A helical surface that mixes charges, amides and small hydrophobic groups asks a binder to replace the water around polar atoms while also covering nonpolar ones. This site on the KH-like domain of the GTPase Der from Acinetobacter baumannii poses that problem to an antibody Fv. All structures and binding outcomes here are computed; none is measured.

Target: LKVSPAKLTQILNDATDQHQPPTVQGRRIKMRYAHMGGQNPPTIVIHGNKVDKTPADYRRYLENVFRKVYKLEGTPVKIEFKTSE

Starting Fv: VH: EVQLVQSGAEVKKPGASVKVSCKASGYDFLEQLVHWVRQAPGQGLEWIGGILPVVSNAKYRQKFQGRVTMTADTSTSTVYMELSSLRSEDTAVYYCAREKSYVSGGRNYHYLDVWGQGTLVTVSS VL: DVQVTQSPSSLSASVGDRVTITCRSSQSIENSNGNTHLSWYLHKPGKAPQLLIYEISNRASGVPDRFSGSGSGTDFTLTISSLQPEDFATYYCMQRLFALITFGQGTKVEIK

Computed backbone of the complex, before any changes:
Amino acid sequence: LKVSPAKLTQILNDATDQHQPPTVQGRRIKMRYAHMGGQNPPTIVIHGNKVDKTPADYRRYLENVFRKVYKLEGTPVKIEFKTSE
Amino acid sequence: EVQLVQSGAEVKKPGASVKVSCKASGYDFLEQLVHWVRQAPGQGLEWIGGILPVVSNAKYRQKFQGRVTMTADTSTSTVYMELSSLRSEDTAVYYCAREKSYVSGGRNYHYLDVWGQGTLVTVSS
Amino acid sequence: DVQVTQSPSSLSASVGDRVTITCRSSQSIENSNGNTHLSWYLHKPGKAPQLLIYEISNRASGVPDRFSGSGSGTDFTLTISSLQPEDFATYYCMQRLFALITFGQGTKVEIK
């Protein structure tokens, strides 16, 4: 699976706009952009502020979005979060 | 090549419901929002809500919360808007519109570039 | 909710006139990434609305260059540099923030 950062970020932006990440410690988690990581399993790396604090149910929401868009039913999709400094 | 084709005009009595369909073609249906916008006679454009088909999650203008339901059928690339408890002020032309969404040069872009032809809904006693 | 107010609500003009329509939001509509999703639409009776300008100042495909958009913060402007017969219509600004949409009340441009 090869997808451009622009395309992944478009899908991320639409998904988070429709269902915003929760606030953590009074601050909103900001997911800024995404790119491909590893391929086995397909891995999507999401950069942003406080993204390492993302709850498991929200991570699953994003995994389902990407799985449906890329037709990966039955294939695990891994999300890695990287917090910006 | 991008098209949105809506179902035909409806006449309803107060208290009834109406369900308007919007069939999409020519783009990746799952990935882009579809919005519903209406115009009542003598009034401006009024946003009702929008749905992202991949998650079947909709957001509604507060005014319509509790009376409107938007759904998407991915097998037919069709979005539906159902408005219940109709009253005379719901008489309007209802439009669906595709939100073009993309990232370019690190910037996000969102705008309503393709609109359906409109569906007249008349609510009369 | 963000409120969006257009000015004027109507105007009368002649072919060739310069027309300026303003759109003011009740608060800054710049999102957390610095983007401002402000667009302008033209609407004629019996027709679907038509996109003119997106992201404040970008002209949509096929839109003549007499249409321009500008602004920042809470204040935005649509300008028609030389009004043509086909430009008599109602114009709407639209803001988009977190997939929520608000239209201005519209500006009707009528032939004098």

Numbering runs sequentially along each chain. At the start, heavy-chain Asp28 and Glu31 form salt bridges with target Lys7, and light-chain Arg96 pairs with target Asp17. CDR-H2 reaches from target Gln18 to the helix bearing Tyr61 and Val69, while CDR-H3 lies along target Ala6 to Asp14. Each step is made on, and compared with, the reference, meaning the best design so far.

Heavy-chain V103T with light-chain F98T is predicted to weaken binding greatly. In the reference, the CDR-H3 valine rests against target Ala6, Thr9 and Gln10, and the CDR-L3 phenylalanine grazes target Asp17 and Gln20. The variant cannot be placed reliably on the target. Both substitutions make a nonpolar side chain more polar, and this step cannot separate their effects.

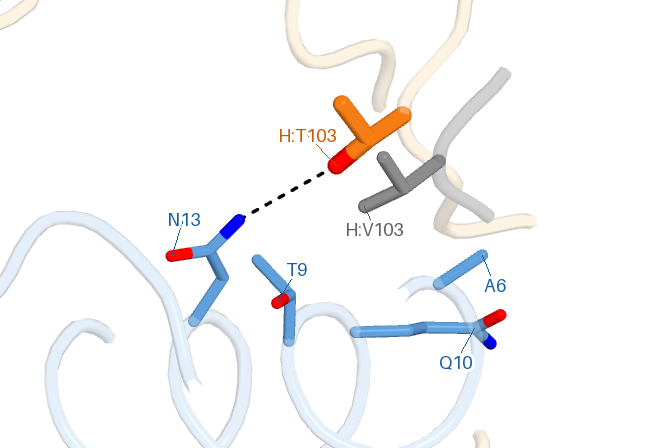
Heavy-chain V103T, with the old side chain gray, the new one orange, and target Ala6, Thr9, Gln10 and Asn13 blue. Dashes in these pictures mark polar contacts in a single prediction; the text counts only contacts that most of the models share.

Light-chain N33S, in CDR-L1, leaves predicted binding about the same. The asparagine has no steady partner, and the serine only brushes target Lys30. Light-chain Ser32 gains a hydrogen bond to that lysine, while heavy-chain Asn57 loses one to the target Gln18 backbone. The start remains the reference.

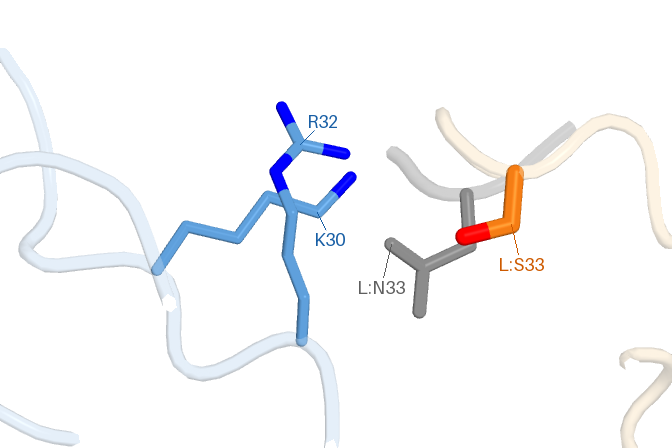
Light-chain N33S beside target Lys30 and Arg32.

Heavy-chain L30N/Q32H/E99D is predicted to strengthen binding and becomes the reference. In CDR-H1, Asn30 settles against target Val69, which the leucine only skimmed, while His32 stays at the fringe of target Gln10 and Asp14. In CDR-H3, Glu99 sat close to the like-charged target Asp14, whereas the shorter aspartate makes no steady contact. Relieved repulsion is a plausible contribution, although no substitution is tested alone.

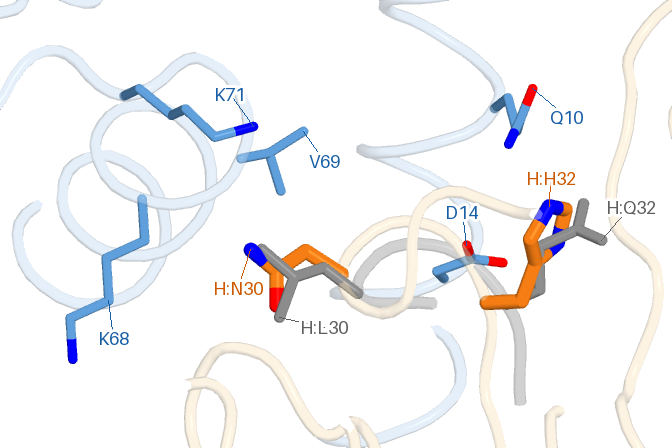
Heavy-chain L30N/Q32H with target Gln10, Asp14, Lys68, Val69 and Lys71.

Light-chain A99G is predicted to weaken binding. The CDR-L3 alanine lies against target Asp17, while glycine hardly reaches target Asp17 or Gln18, and light-chain Phe98 loses its contact with target Gln20. Removing the methyl probably costs packing and may loosen the loop.

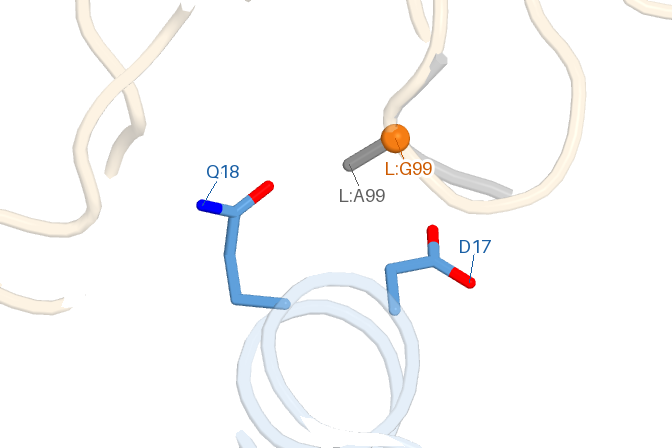
Light-chain A99G near target Asp17 and Gln18.

Predicted binding also weakens with heavy-chain K59L. This CDR-H2 lysine runs alongside target Gln18 and hydrogen-bonds to its backbone; leucine keeps only a glancing contact. The position seems to benefit from a long side chain ending in a donor.

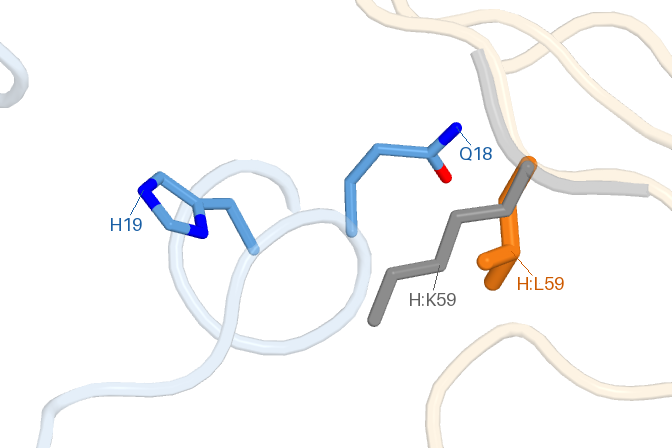
Heavy-chain K59L beside target Gln18 and His19.

Heavy-chain H32Y/V55Q with light-chain F98N is predicted to weaken binding sharply. Beforehand, heavy-chain Val55 sits against target Asn64 and Val65, heavy-chain His32 is peripheral, and light-chain Phe98 leans on target Gln20. No dependable complex emerges, so the new contacts are unknown. An amide facing the target valine could be costly, but any of the substitutions may contribute.

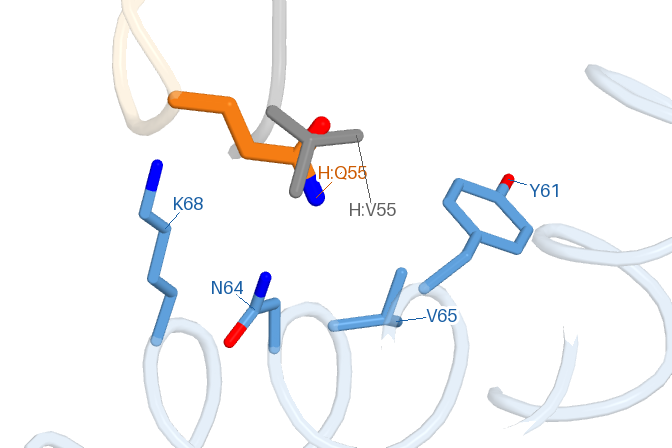
Heavy-chain V55Q with target Tyr61, Asn64, Val65 and Lys68.

Light-chain N33K is predicted to strengthen binding slightly and is carried forward. Where the asparagine only grazed target Lys30, the lysine hydrogen-bonds to target Asn13 and the backbone of target Met31. Its length probably brings a donor to acceptors that neither asparagine nor serine can reach.

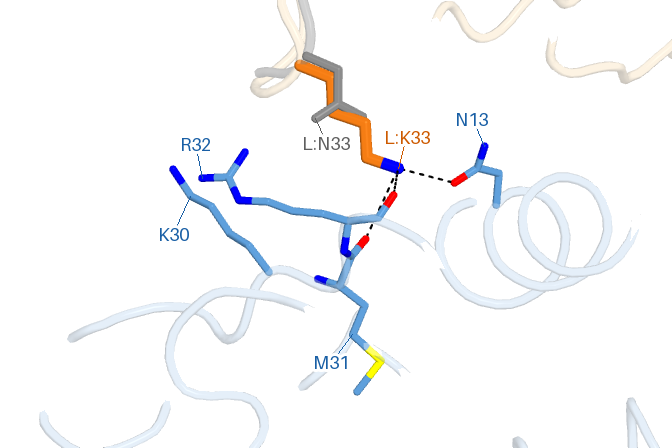
Light-chain N33K among target Asn13, Lys30, Met31 and Arg32.

Light-chain S32D/F98E/A99G makes little difference to predicted binding and is not kept. The aspartate lies against target Lys30, as the serine did. The glutamate keeps the phenylalanine's contact with target Gln20, adds a backbone hydrogen bond to it and forms a salt bridge with target Arg28. The glycine again gives up packing, and light-chain Lys33 loses its bond to target Asn13. Since A99G alone was unfavorable, gains and losses may be cancelling.

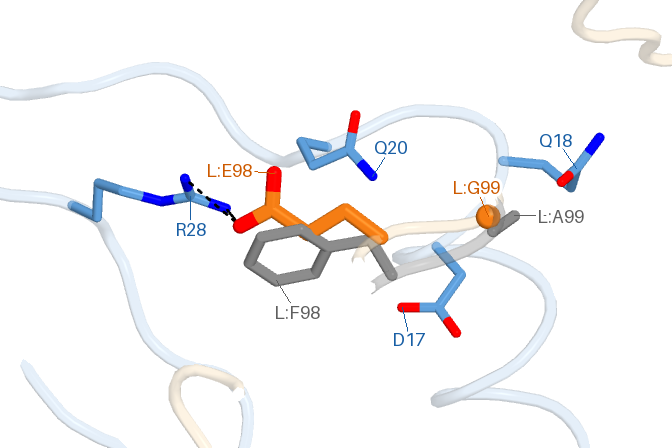
Light-chain F98E/A99G with target Asp17, Gln18, Gln20 and Arg28.

With heavy-chain H32Y/N57L, binding is predicted to strengthen slightly, and both substitutions enter the reference. The tyrosine rests on target Gln10, which the histidine only brushed. The leucine preserves the asparagine's backbone hydrogen bond and packing with target Gln18, and extends to target His19 and Tyr61. A main-chain bond needs no polar side chain, which plausibly leaves this position free to offer hydrocarbon to those rings.

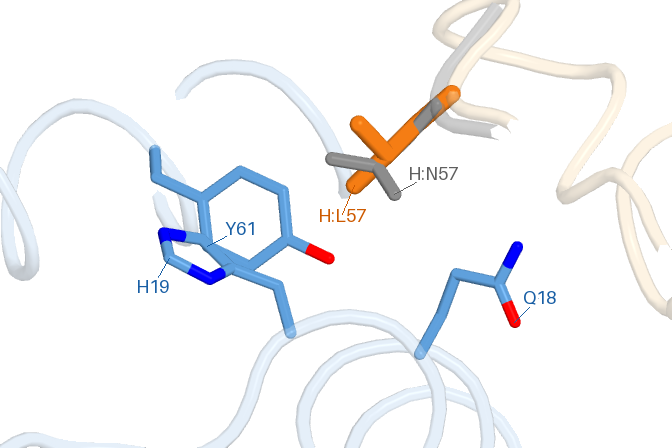
Heavy-chain N57L beside target Gln18, His19 and Tyr61.

Light-chain F98T, now alone, leaves predicted binding essentially unchanged, and the reference stands. The phenylalanine's packing against target Asp17 and Gln20 fades to a light touch, so the ring appears dispensable. This points to heavy-chain V103T as the likelier cause of the first step's large loss, perhaps through a poorly satisfied hydroxyl, although the background has since changed.

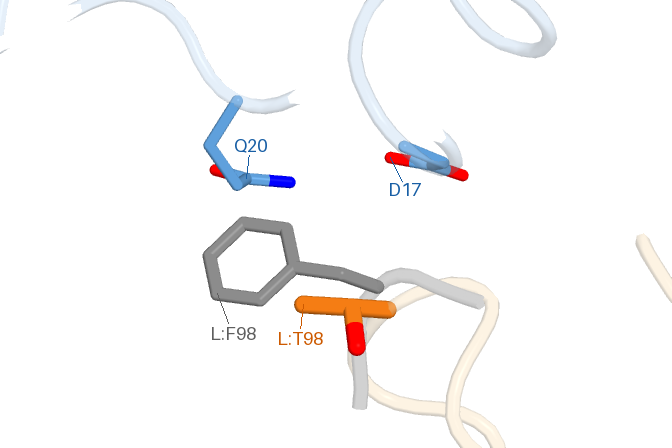
Light-chain F98T near target Asp17 and Gln20.

Heavy-chain L57Q is predicted to weaken binding. Glutamine retains the backbone hydrogen bond and the contacts with target Gln18 and His19, but loses target Tyr61. Nonpolar packing against that ring is therefore a likely part of the leucine's value, though nearby contacts also shift.

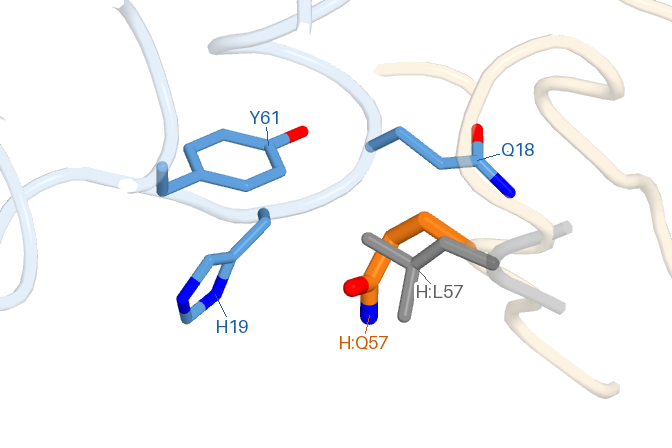
Heavy-chain L57Q with target Gln18, His19 and Tyr61.

Binding is predicted to weaken with heavy-chain Y32N. The tyrosine covers target Gln10, whereas the smaller asparagine only skims target Gln10 and Asp14. Heavy-chain Asn30 also loses target Val69, and heavy-chain Asn108 its hydrogen bond to target Asn13, suggesting that the ring helps seat the surrounding loops.

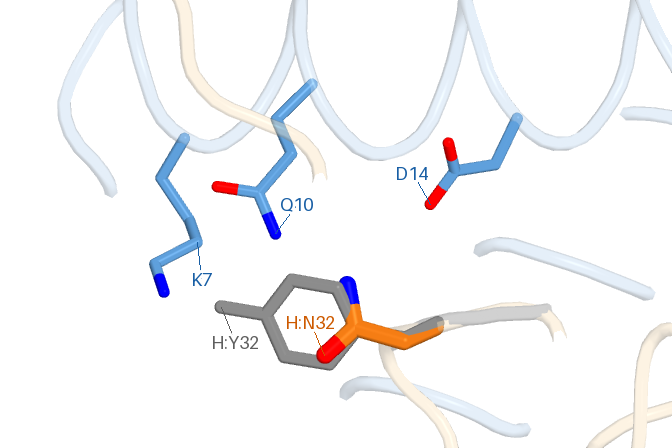
Heavy-chain Y32N near target Lys7, Gln10 and Asp14.

Heavy-chain Y32H/V54A/S104E leaves predicted binding level and is not adopted. The histidine loosens the contact with target Gln10, the alanine only brushes target Lys68 and Val69 where the valine fitted closely, and neither serine nor glutamate steadily engages the target. The contacts do not explain why the lost packing carries no evident cost.

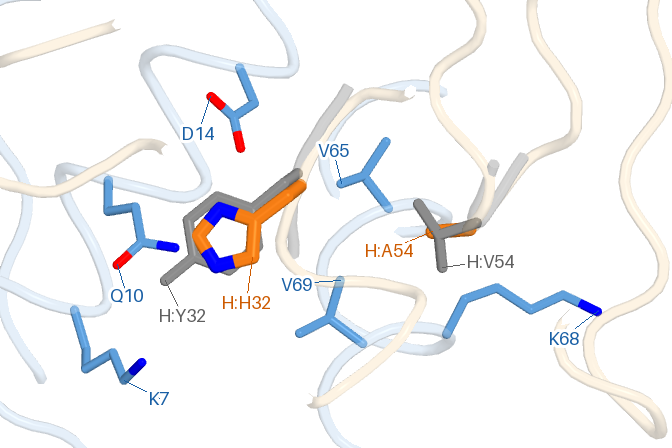
Heavy-chain Y32H/V54A with target Lys7, Gln10, Asp14, Val65, Lys68 and Val69.

Heavy-chain V54M with light-chain S32E is predicted to weaken binding. The methionine adds target Val65 to the valine's contacts, and the glutamate lies closer against target Lys30 than the serine did. Meanwhile heavy-chain Glu31, Tyr32 and Leu33 lose their packing with target Ile11, Gln10 and Gln18, respectively. The longer side chains may shift CDR-H1 in a way that its new contacts do not repay.

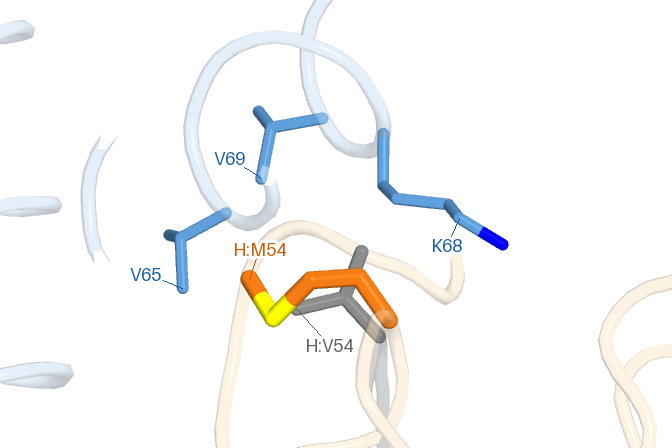
Heavy-chain V54M beside target Val65, Lys68 and Val69.

Predicted binding holds steady under heavy-chain H110R with light-chain F98G, so the reference stays. The CDR-H3 arginine turns the histidine's faint contacts into salt bridges with target Asp14 and Asp17, while the glycine gives up the phenylalanine's packing against target Asp17 and Gln20. The substitutions may offset each other, or the cost of stripping water from the charges may absorb the gain.

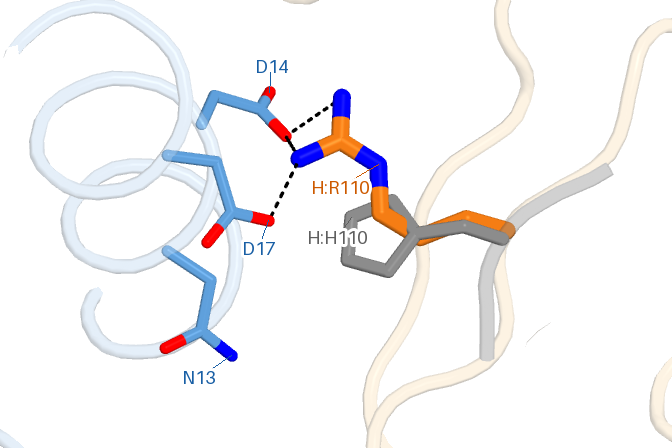
Heavy-chain H110R with target Asn13, Asp14 and Asp17.

Heavy-chain V54W/V103Y with light-chain F98N is predicted to weaken binding. The tryptophan spreads over target Ile11, Val65, Lys68 and Val69 and hydrogen-bonds to the Val65 backbone. The tyrosine keeps target Ala6 and Thr9 but loses Gln10, and the asparagine trades packing for a hydrogen bond to target Gln20. CDR-H1 again sheds contacts, suggesting that added bulk disturbs the fit. A complex still forms with light-chain F98N, making heavy-chain V55Q the main suspect in the earlier step they shared.

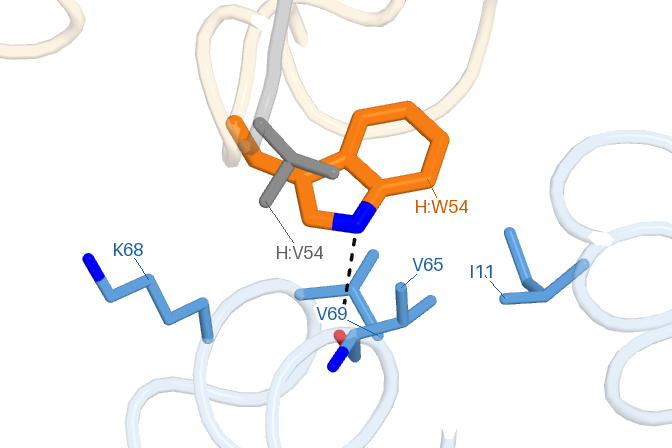
Heavy-chain V54W among target Ile11, Val65, Lys68 and Val69.

Heavy-chain Y32R/G50Y with light-chain F98K is predicted to weaken binding greatly. In the reference, heavy-chain Tyr32 meets target Gln10, the backbone of heavy-chain Gly50 hydrogen-bonds to target Gln18, and light-chain Phe98 covers target Asp17 and Gln20. The variant has no trustworthy bound arrangement. A ring replacing glycine could crowd target Gln18, and the new positive charges could repel target Lys7 and Arg28, but neither idea is isolated.

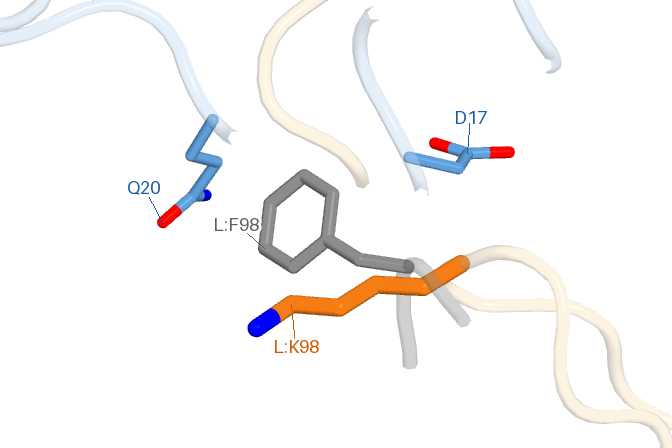
Light-chain F98K near target Asp17 and Gln20.

The best design overall carries heavy-chain L30N/Q32Y/N57L/E99D and light-chain N33K. Together they are predicted to strengthen binding greatly over the start, and the interface is modelled with confidence.

Final Fv: VH: EVQLVQSGAEVKKPGASVKVSCKASGYDFNEYLVHWVRQAPGQGLEWIGGILPVVSLAKYRQKFQGRVTMTADTSTSTVYMELSSLRSEDTAVYYCARDKSYVSGGRNYHYLDVWGQGTLVTVSS VL: DVQVTQSPSSLSASVGDRVTITCRSSQSIENSKGNTHLSWYLHKPGKAPQLLIYEISNRASGVPDRFSGSGSGTDFTLTISSLQPEDFATYYCMQRLFALITFGQGTKVEIK

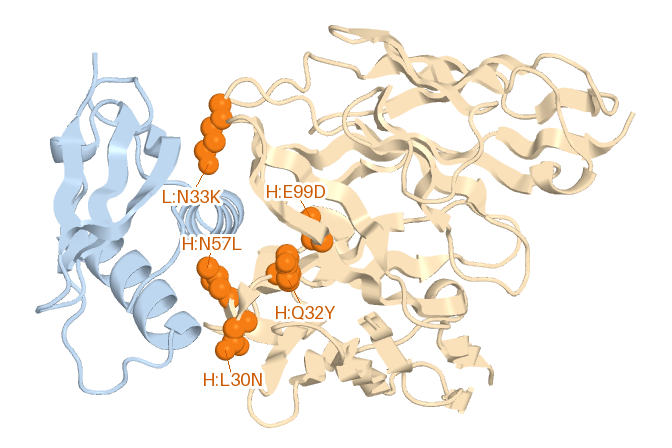
The final complex, with the target pale blue, the Fv pale orange and side chains that differ from the start as orange spheres.

The predictions favor compact nonpolar side chains against the target helices: heavy-chain Val103 on target Ala6, Thr9 and Gln10, and heavy-chain Val54 and Val55 by target Val65, Lys68 and Val69, although this evidence comes from combined substitutions. Single substitutions support heavy-chain Leu57 against target Tyr61, light-chain Ala99 against target Asp17, and a ring at heavy-chain position 32. They also favor long donors, with heavy-chain Lys59 reaching the target backbone at Gln18 and light-chain Lys33 reaching target Asn13. Left unvaried are the salt bridges from heavy-chain Glu31 to target Lys7 and light-chain Arg96 to target Asp17, and the hydrogen bonds from heavy-chain Ser101 and Asn108 to target Asp14 and Asn13.

The predictions lean against polar replacements at heavy-chain positions 55, 57 and 103, extra bulk at heavy-chain positions 50, 54 and 103, and possibly an acid close to target Asp14. Light-chain position 98 tolerates varied side chains, and added salt bridges bring no net predicted gain in the combinations tried.